A nanobody against a Clostridium CARDB domain-containing protein

The starting design was a 125-residue nanobody that laid its CDR3 loop along a strand of the target, a CARDB domain-containing protein from Clostridium. All structures and effects described here came from prediction, and no binding was measured.

Target sequence: MYVIPQVLPTIFVVNKSDQDLEDIFITIEDYRAKDPKIKKIKCGDTKTISIYNRGYAGTKALYLYHYDKNNVKHQYIIYDQMTAGYCNNIRVLITSVDKTGSLHFSVTLDYDNTRTH

Starting nanobody: EVQLVESGGGLVQPGGSLRLSCAASGFKFSNFIMAWFRQAPGKEREGVSGIITSSGSTYYADSVKGRFTISSDNAKNTVYLQMNSLRPEDTAVYYCARLYSTTYINLSPSGVAYWGKGTLVTVSS

Modelled complex:
């Protein structure tokens, strides 16, 4: 476990937009390792990604970010009550990409029925 | 729990001024973009102004630029909208909002993560 630590929660990124999405990053506030990345999410597809979520006190923000065609960073808080060892799944439903390159989405918390141990 | 509570709405004559406040709680205020939206009778909710609380960077809709000023007091977790030179067309319910984005002020309603309850501003002689 030296490259990507075993992590909970699992983030489901659902692409319901009309575009393929590329290079979608996940990070936690003050994260000390390499940010996990989803390379590509085709239209209508769902990808999952996990992030190490231990070794801190209190709550931290969970971010999703990407860069638009002009290399401008678009970063979003997708959950802001992350405590160490949080285990519920987080579902990000992306519905569109607007003219500025911003993602439009909703976030729900799901019980993990595909949990890995 | 995220809470956004607006205050400062009321009745004012054309040319007058009002200052709206939005008290925020339940999140780390300096991590977010805060915004004001409004909804006039019979119209869709529209973006008015936004602020990146960490940097102080602001954005204004063309219809209010030069008349309205958004600001924040990060120590009080409060966003303000100073509205000057008010016109009858500024009559609306004004909503405080916390955006999903933390780096780009997106004044589309779909970019809003949380809405306040709204405060009514009436500009009438």
């Amino acid at each position: 476990m030296y490259v990507i630590p075993q992590v909970l929660p699992t983030i489901f990124v659902v692409n319901k937009s009309d575009q393929d999405l590329e290079d979608i990053f996940i990070t936690i506030e003050d994260y000390r390792a390499k940010d996990p990345k989803i390379k590509k999410i085709k239209c209508g597809d769902t990808k999952t990604i996990s992030i190490y979520n231990r070794g801190y006190a209190g709550t931290k923000a969970l971010y999703l970010y990407h860069y638009d065609k002009n290399n401008v960073k678009h970063q979003y808080i997708i959950y802001d009550q992350m405590t160490a060892g949080y285990c519920n799944n987080i579902r990000v439903l992306i519905t569109s990409v607007d003219k500025t390159g911003s993602l439009h989405f909703s976030v729900t918390l799901d019980y993990d029925n595909t949990r890995t141990h | 729990e995220v809470q956004l509570v607006e205050s400062g709405g009321g009745l004012v004559q054309p040319g007058g001024s009002l200052r709206l406040s939005c008290a925020a709680s339940g999140f780390k205020f300096s991590n977010f973009i805060m915004a004001w939206f409004r909804q006039a009778p019979g119209k869709e909710r529209e973006g008015v102004s936004g602020i990146i609380t960490s940097s102080g960077s602001t954005y204004y809709a063309d219809s209010v630029k030069g008349r309205f000023t958004i600001s924040s007091d990060n120590a009080k977790n409060t966003v303000y909208l100073q509205m000057n030179s008010l016109r009858p067309e500024d009559t609306a319910v004004y909503y405080c909002a916390r955006l999903y984005s933390t780096t780009y002020i997106n004044l589309s309603p779909s970019g809003v993560a949380y809405w306040g309850k709204g405060t009514l501003v009436t500009v009438s002689s």

Numbering runs sequentially along each chain, and residues belong to the nanobody unless labelled as the target's. Tyr100 and Thr102 paired backbone to backbone with target Ile77 and Gln75, and Thr103 hydrogen-bonded to the backbone of target Lys73 and Gln75. Phe32 rested on target Ile77, while Lys28 and Arg98 formed salt bridges with target Glu29 and Asp80. Each variant was compared with its parent, the best design up to that point.

1. When Tyr100Lys was introduced, predicted binding declined. Tyr100 had packed against target Phe105 besides pairing with the strand, and the lysine variant could not be placed reliably. Lysine offers the same backbone, so the likely cause was the exchange of an aromatic ring for a flexible, charged chain.

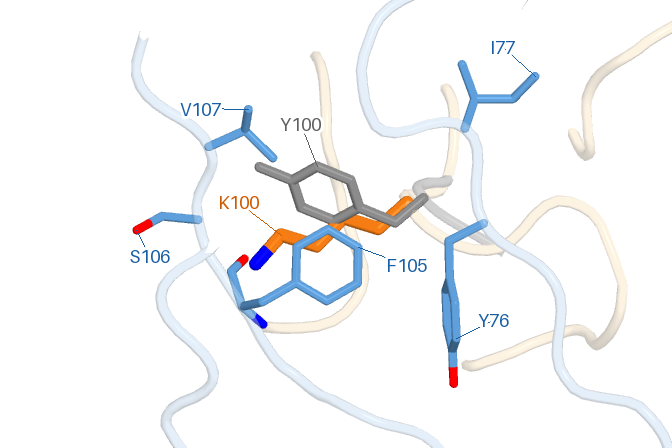
Tyr100Lys overlaid on the parent's pose near target Tyr76, Ile77 and Phe105, with the old side chain gray, the new one orange and target residues blue. Each close-up shows one of several predicted models, with close polar atoms joined by dashes; the discussion ignores those that don't recur across predictions.

2. With Gly26Asn, Pro109Ala and Ser110Leu, affinity was expected to increase. Leu110 packed against target His104, where serine had made a hydrogen bond, and neither Asn26 nor Ala109 held a steady contact. Covering the histidine ring may have helped, but no change was isolated. All three were carried forward.

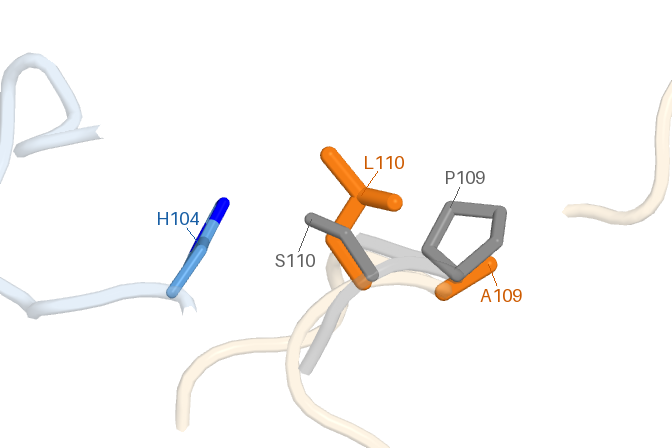
Ser110Leu and Pro109Ala, with target His104.

3. The Asn106Arg change hurt predicted binding severely. Asn106 had hydrogen-bonded to target Asp98, and with arginine no dependable complex emerged. Although its charge complements aspartate, arginine may have been too long for the site.

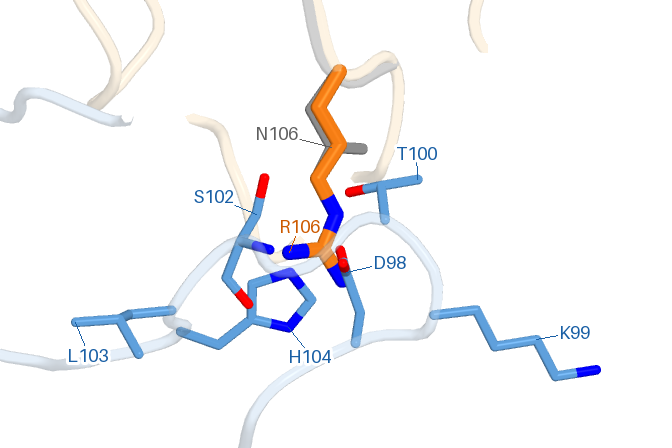
Asn106Arg overlaid on the parent's pose near target Asp98, Thr100 and Ser102.

4. For Thr102Asn, Thr103Asn and Leu110Lys together, the prediction was greatly reduced binding. The threonines had hydrogen-bonded along the target strand at Lys73 and Gln75, and Leu110 had covered target His104. The variant's placement was uncertain. Asparagine lacks the branching that suits threonine to strands, a possible cause that could not be separated from the lysine's effect.

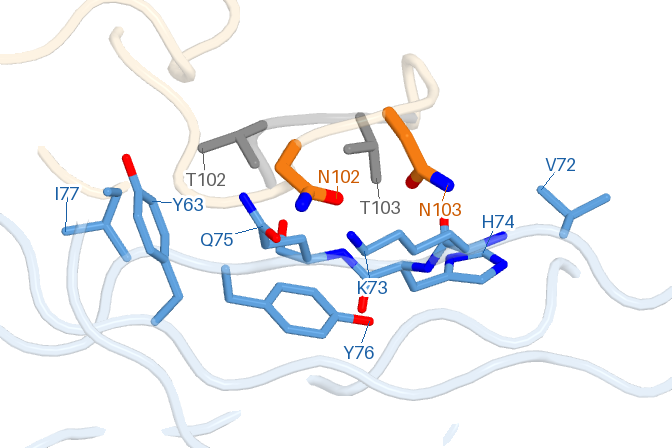
Thr102Asn and Thr103Asn overlaid on the parent's pose near target Lys73, Gln75 and Ile77.

5. In the model, Leu110Gln appeared neutral for binding. Glutamine packed against target His104 as leucine had, suggesting that this contact did not require a purely hydrophobic side chain. The parent kept leucine.

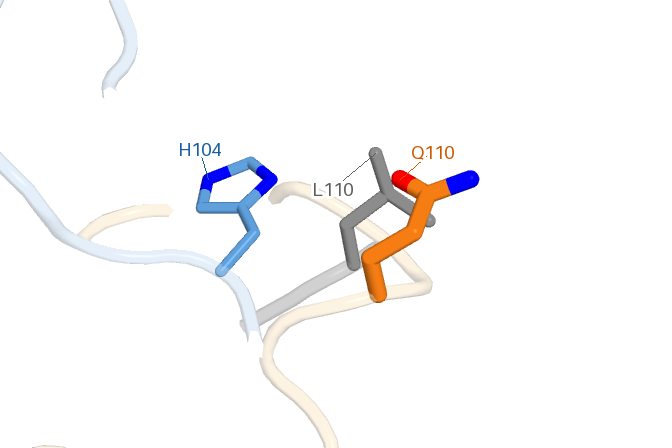
Leu110Gln beside target His104.

6. When Leu110His was introduced, predicted binding declined. Leucine's contact with target His104 gave way to an uncertain binding arrangement. A rigid ring may have fitted less readily than leucine or glutamine.

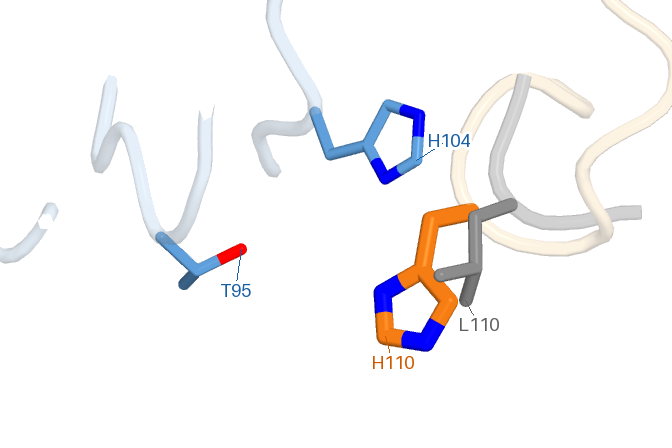
Leu110His with target Thr95 and His104.

7. With Thr102Asp, Thr103Val and Asn106Asp, affinity was expected to fall steeply. All three original residues had made hydrogen bonds, and the variant found no reliable position. Valine removed the hydroxyl of Thr103, and Asp106 would have set a negative charge near target Asp98. Either could have contributed, as could the new charge at 102.

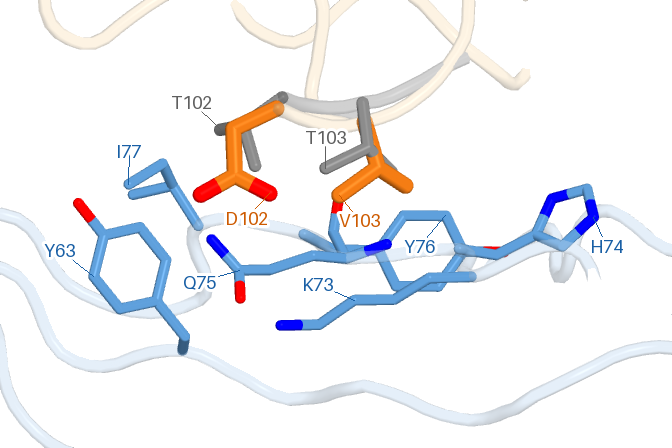
Thr102Asp and Thr103Val overlaid on the parent's pose near target Lys73, Gln75 and Ile77.

8. The Ser101Asn change helped predicted binding. Both residues packed against target Tyr76, but asparagine traded serine's hydrogen bond to the backbone of target Gln75 for one to target His74. The longer amide apparently reached a more useful partner in this parent, and it was retained.

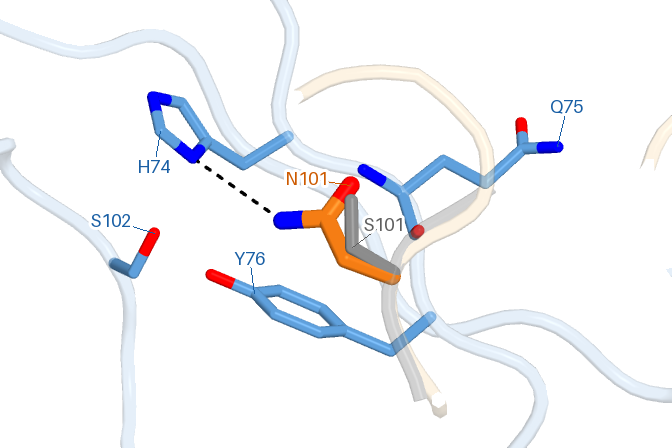
Ser101Asn with target His74, Gln75 and Tyr76.

9. For Ile52Val, Asn101Ser and Asn106Gly, the prediction was much weaker binding. Ile52 had made no lasting contact, whereas Asn101 had bonded to target His74 and Asn106 by now to target Asp98, Thr100 and Ser102. Removing both amides could explain why the variant failed to dock convincingly, though the shares were unknown.

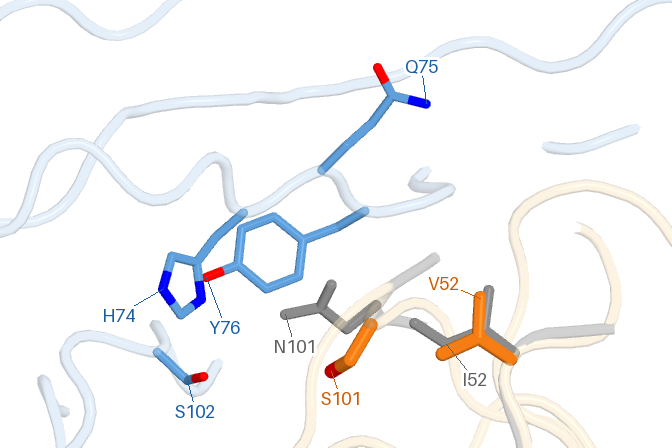
Asn101Ser and Ile52Val overlaid on the parent's pose, with target His74, Tyr76 and Ser102.

10. In the model, Asn106Arg, now on the Asn101 parent, appeared to compromise binding badly. The asparagine had bonded to target Asp98, Thr100 and Ser102, while arginine again left the complex poorly defined. This supported the inference that space there was limited.

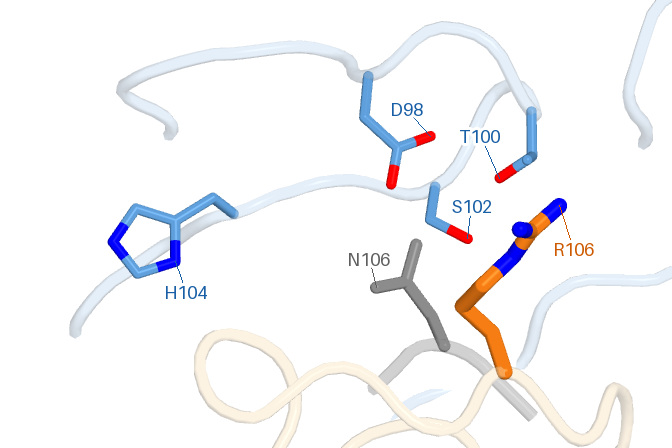
Asn106Arg with target Asp98, Thr100, Ser102 and His104.

11. When Asn106Ser was introduced, predicted binding improved. Serine kept only the hydrogen bond to target Asp98, and Asn101 gained one to target Ser102. The Arg98 salt bridge and a bond from Thr102 to target Gln75 were lost. The contacts did not readily explain the gain, although a smaller side chain may have eased the fit. This variant became the parent.

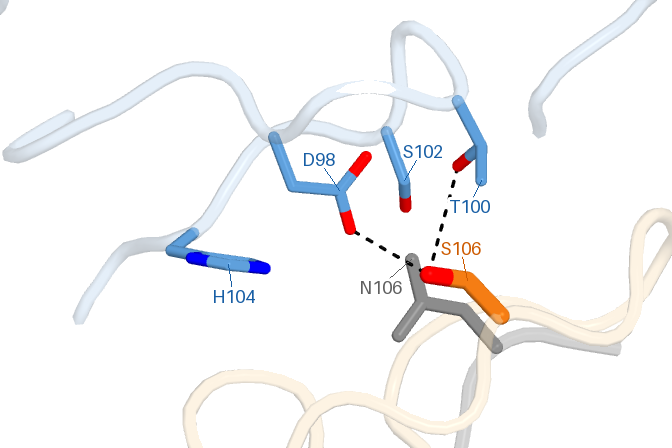
Asn106Ser with target Asp98, Thr100 and Ser102.

12. With Asn101Ser alone, affinity was expected to drop sharply. Serine still packed against target Tyr76 but lacked the hydrogen bonds to target His74 and Ser102. The nanobody shifted, and Ser106 lost its bond to target Asp98. In this parent, the amide seemed to hold the loop in place.

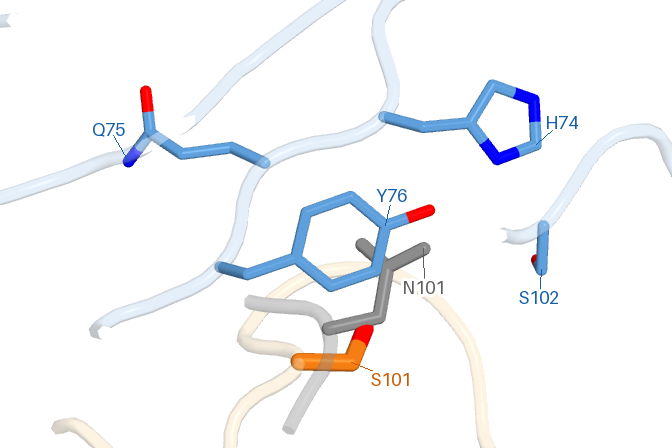
Asn101Ser with target His74, Tyr76 and Ser102.

13. The combination of Asn31Leu, Asn101Ser and Ile105Val helped predicted binding. Asn31 had only grazed target Glu29, whereas Leu31 packed against target Ile77. Lys28 gained a bond to the backbone of target Thr59, Phe32 met target Asp80, and the Arg98 salt bridge returned. Position 101 again lost its hydrogen bonds, as did Ser106 with target Asp98 and Thr103 with target Lys73. Since Asn101Ser alone had been unfavorable, the accompanying changes evidently compensated. Leu31 was the likelier contributor, because position 105 made no steady contact before or after, but it was not isolated. All three were kept.

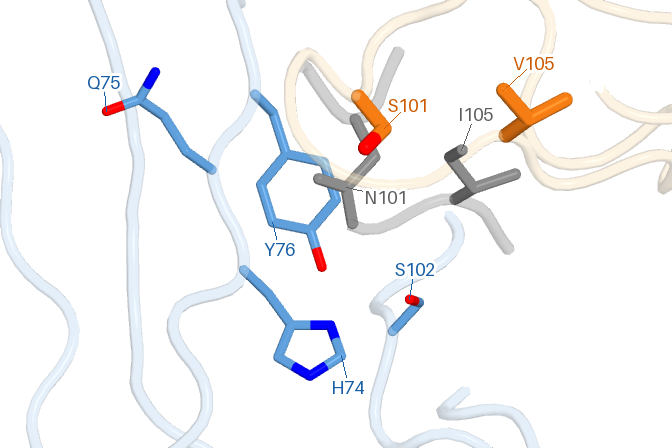
Asn101Ser and Ile105Val, with target His74, Tyr76 and Ser102.

14. For Tyr100Asp, Ser101Asp and Leu110Tyr, the prediction was greatly reduced binding. Tyr100 had packed against target Tyr76, Phe105 and Val107 and bonded to the target backbone, whereas aspartate kept only the Tyr76 contact. Asp101 added bonds to target His74 and Gln75, and Tyr110 still covered target His104, but the contacts that Lys28, Phe32 and Arg98 had just gained disappeared. The new polar bonds apparently could not offset these losses.

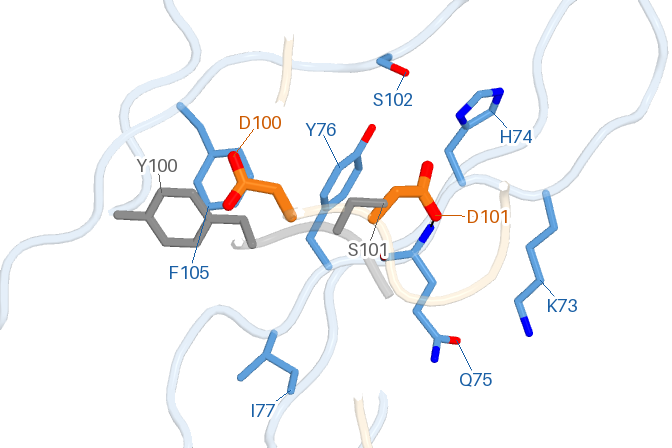
Tyr100Asp and Ser101Asp with target His74, Tyr76, Ile77 and Phe105.

15. In the model, Phe32Tyr, Ser101Asn and Tyr104Lys appeared to weaken binding severely. Phe32 had rested on target Ile77 and Asp80, Ser101 on target Tyr76, and Tyr104 had only brushed target Ser102. No trustworthy arrangement emerged. Asn101 had been favorable earlier, so suspicion fell on the added hydroxyl at 32 or the lysine, without deciding between them.

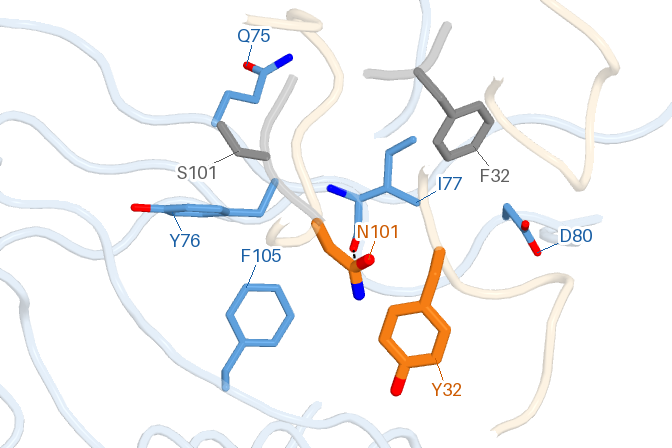
Ser101Asn and Phe32Tyr with target Tyr76, Ile77 and Asp80.

16. When Ser101Val, Thr102Leu and Tyr104Ser were introduced, predicted binding declined steeply. Ser101 had touched target Tyr76, Thr102 had bonded closely to target Gln75, and Tyr104 had made little contact. The variant could not be seated with confidence. Nonpolar residues at 101 and 102 may have disturbed the strand pairing, though none of the changes was tested alone.

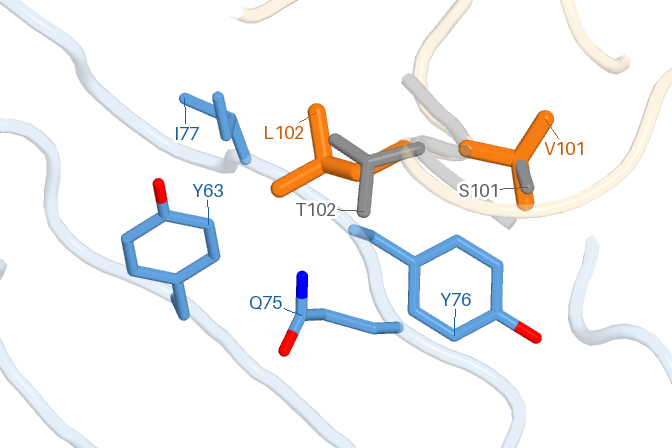
Thr102Leu and Ser101Val overlaid on the parent's pose near target Gln75, Tyr76 and Ile77.

The best design was variant 13, carrying Gly26Asn, Asn31Leu, Ile105Val, Asn106Ser, Pro109Ala and Ser110Leu. It was predicted to bind far better than the start, with a confidently modelled interface.

Final nanobody: EVQLVESGGGLVQPGGSLRLSCAASNFKFSLFIMAWFRQAPGKEREGVSGIITSSGSTYYADSVKGRFTISSDNAKNTVYLQMNSLRPEDTAVYYCARLYSTTYVSLSALGVAYWGKGTLVTVSS

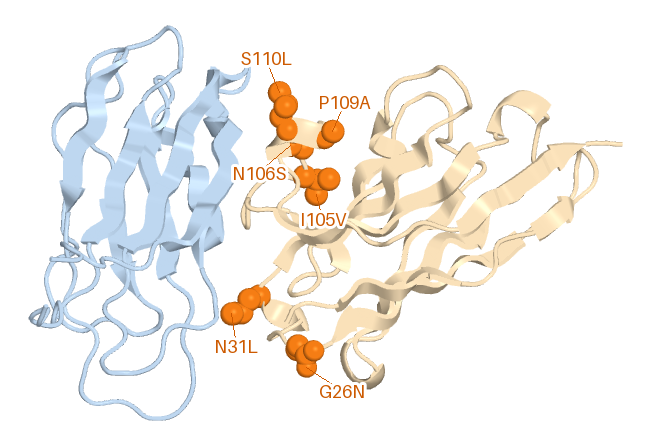
The final complex, with the target pale blue, the nanobody pale orange and side chains differing from the start as orange spheres.

The predictions favored a CDR3 paired with the target strand from Gln75 to Ile77, with aromatic Tyr100 against target Tyr76, Phe105 and Val107, and threonines at 102 and 103. Beside this core, they favored hydrophobic Leu31 and Phe32 over target Ile77, and positive Lys28 and Arg98 opposite target Glu29 and Asp80. Position 101 suited a small polar residue, asparagine or serine depending on the other changes. Serine was preferred at 106, and leucine or glutamine at 110 against target His104. The predictions disfavored a charged residue at 100, arginine at 106 and histidine at 110. Replacing the threonines also fared badly, though this was only tried alongside other changes.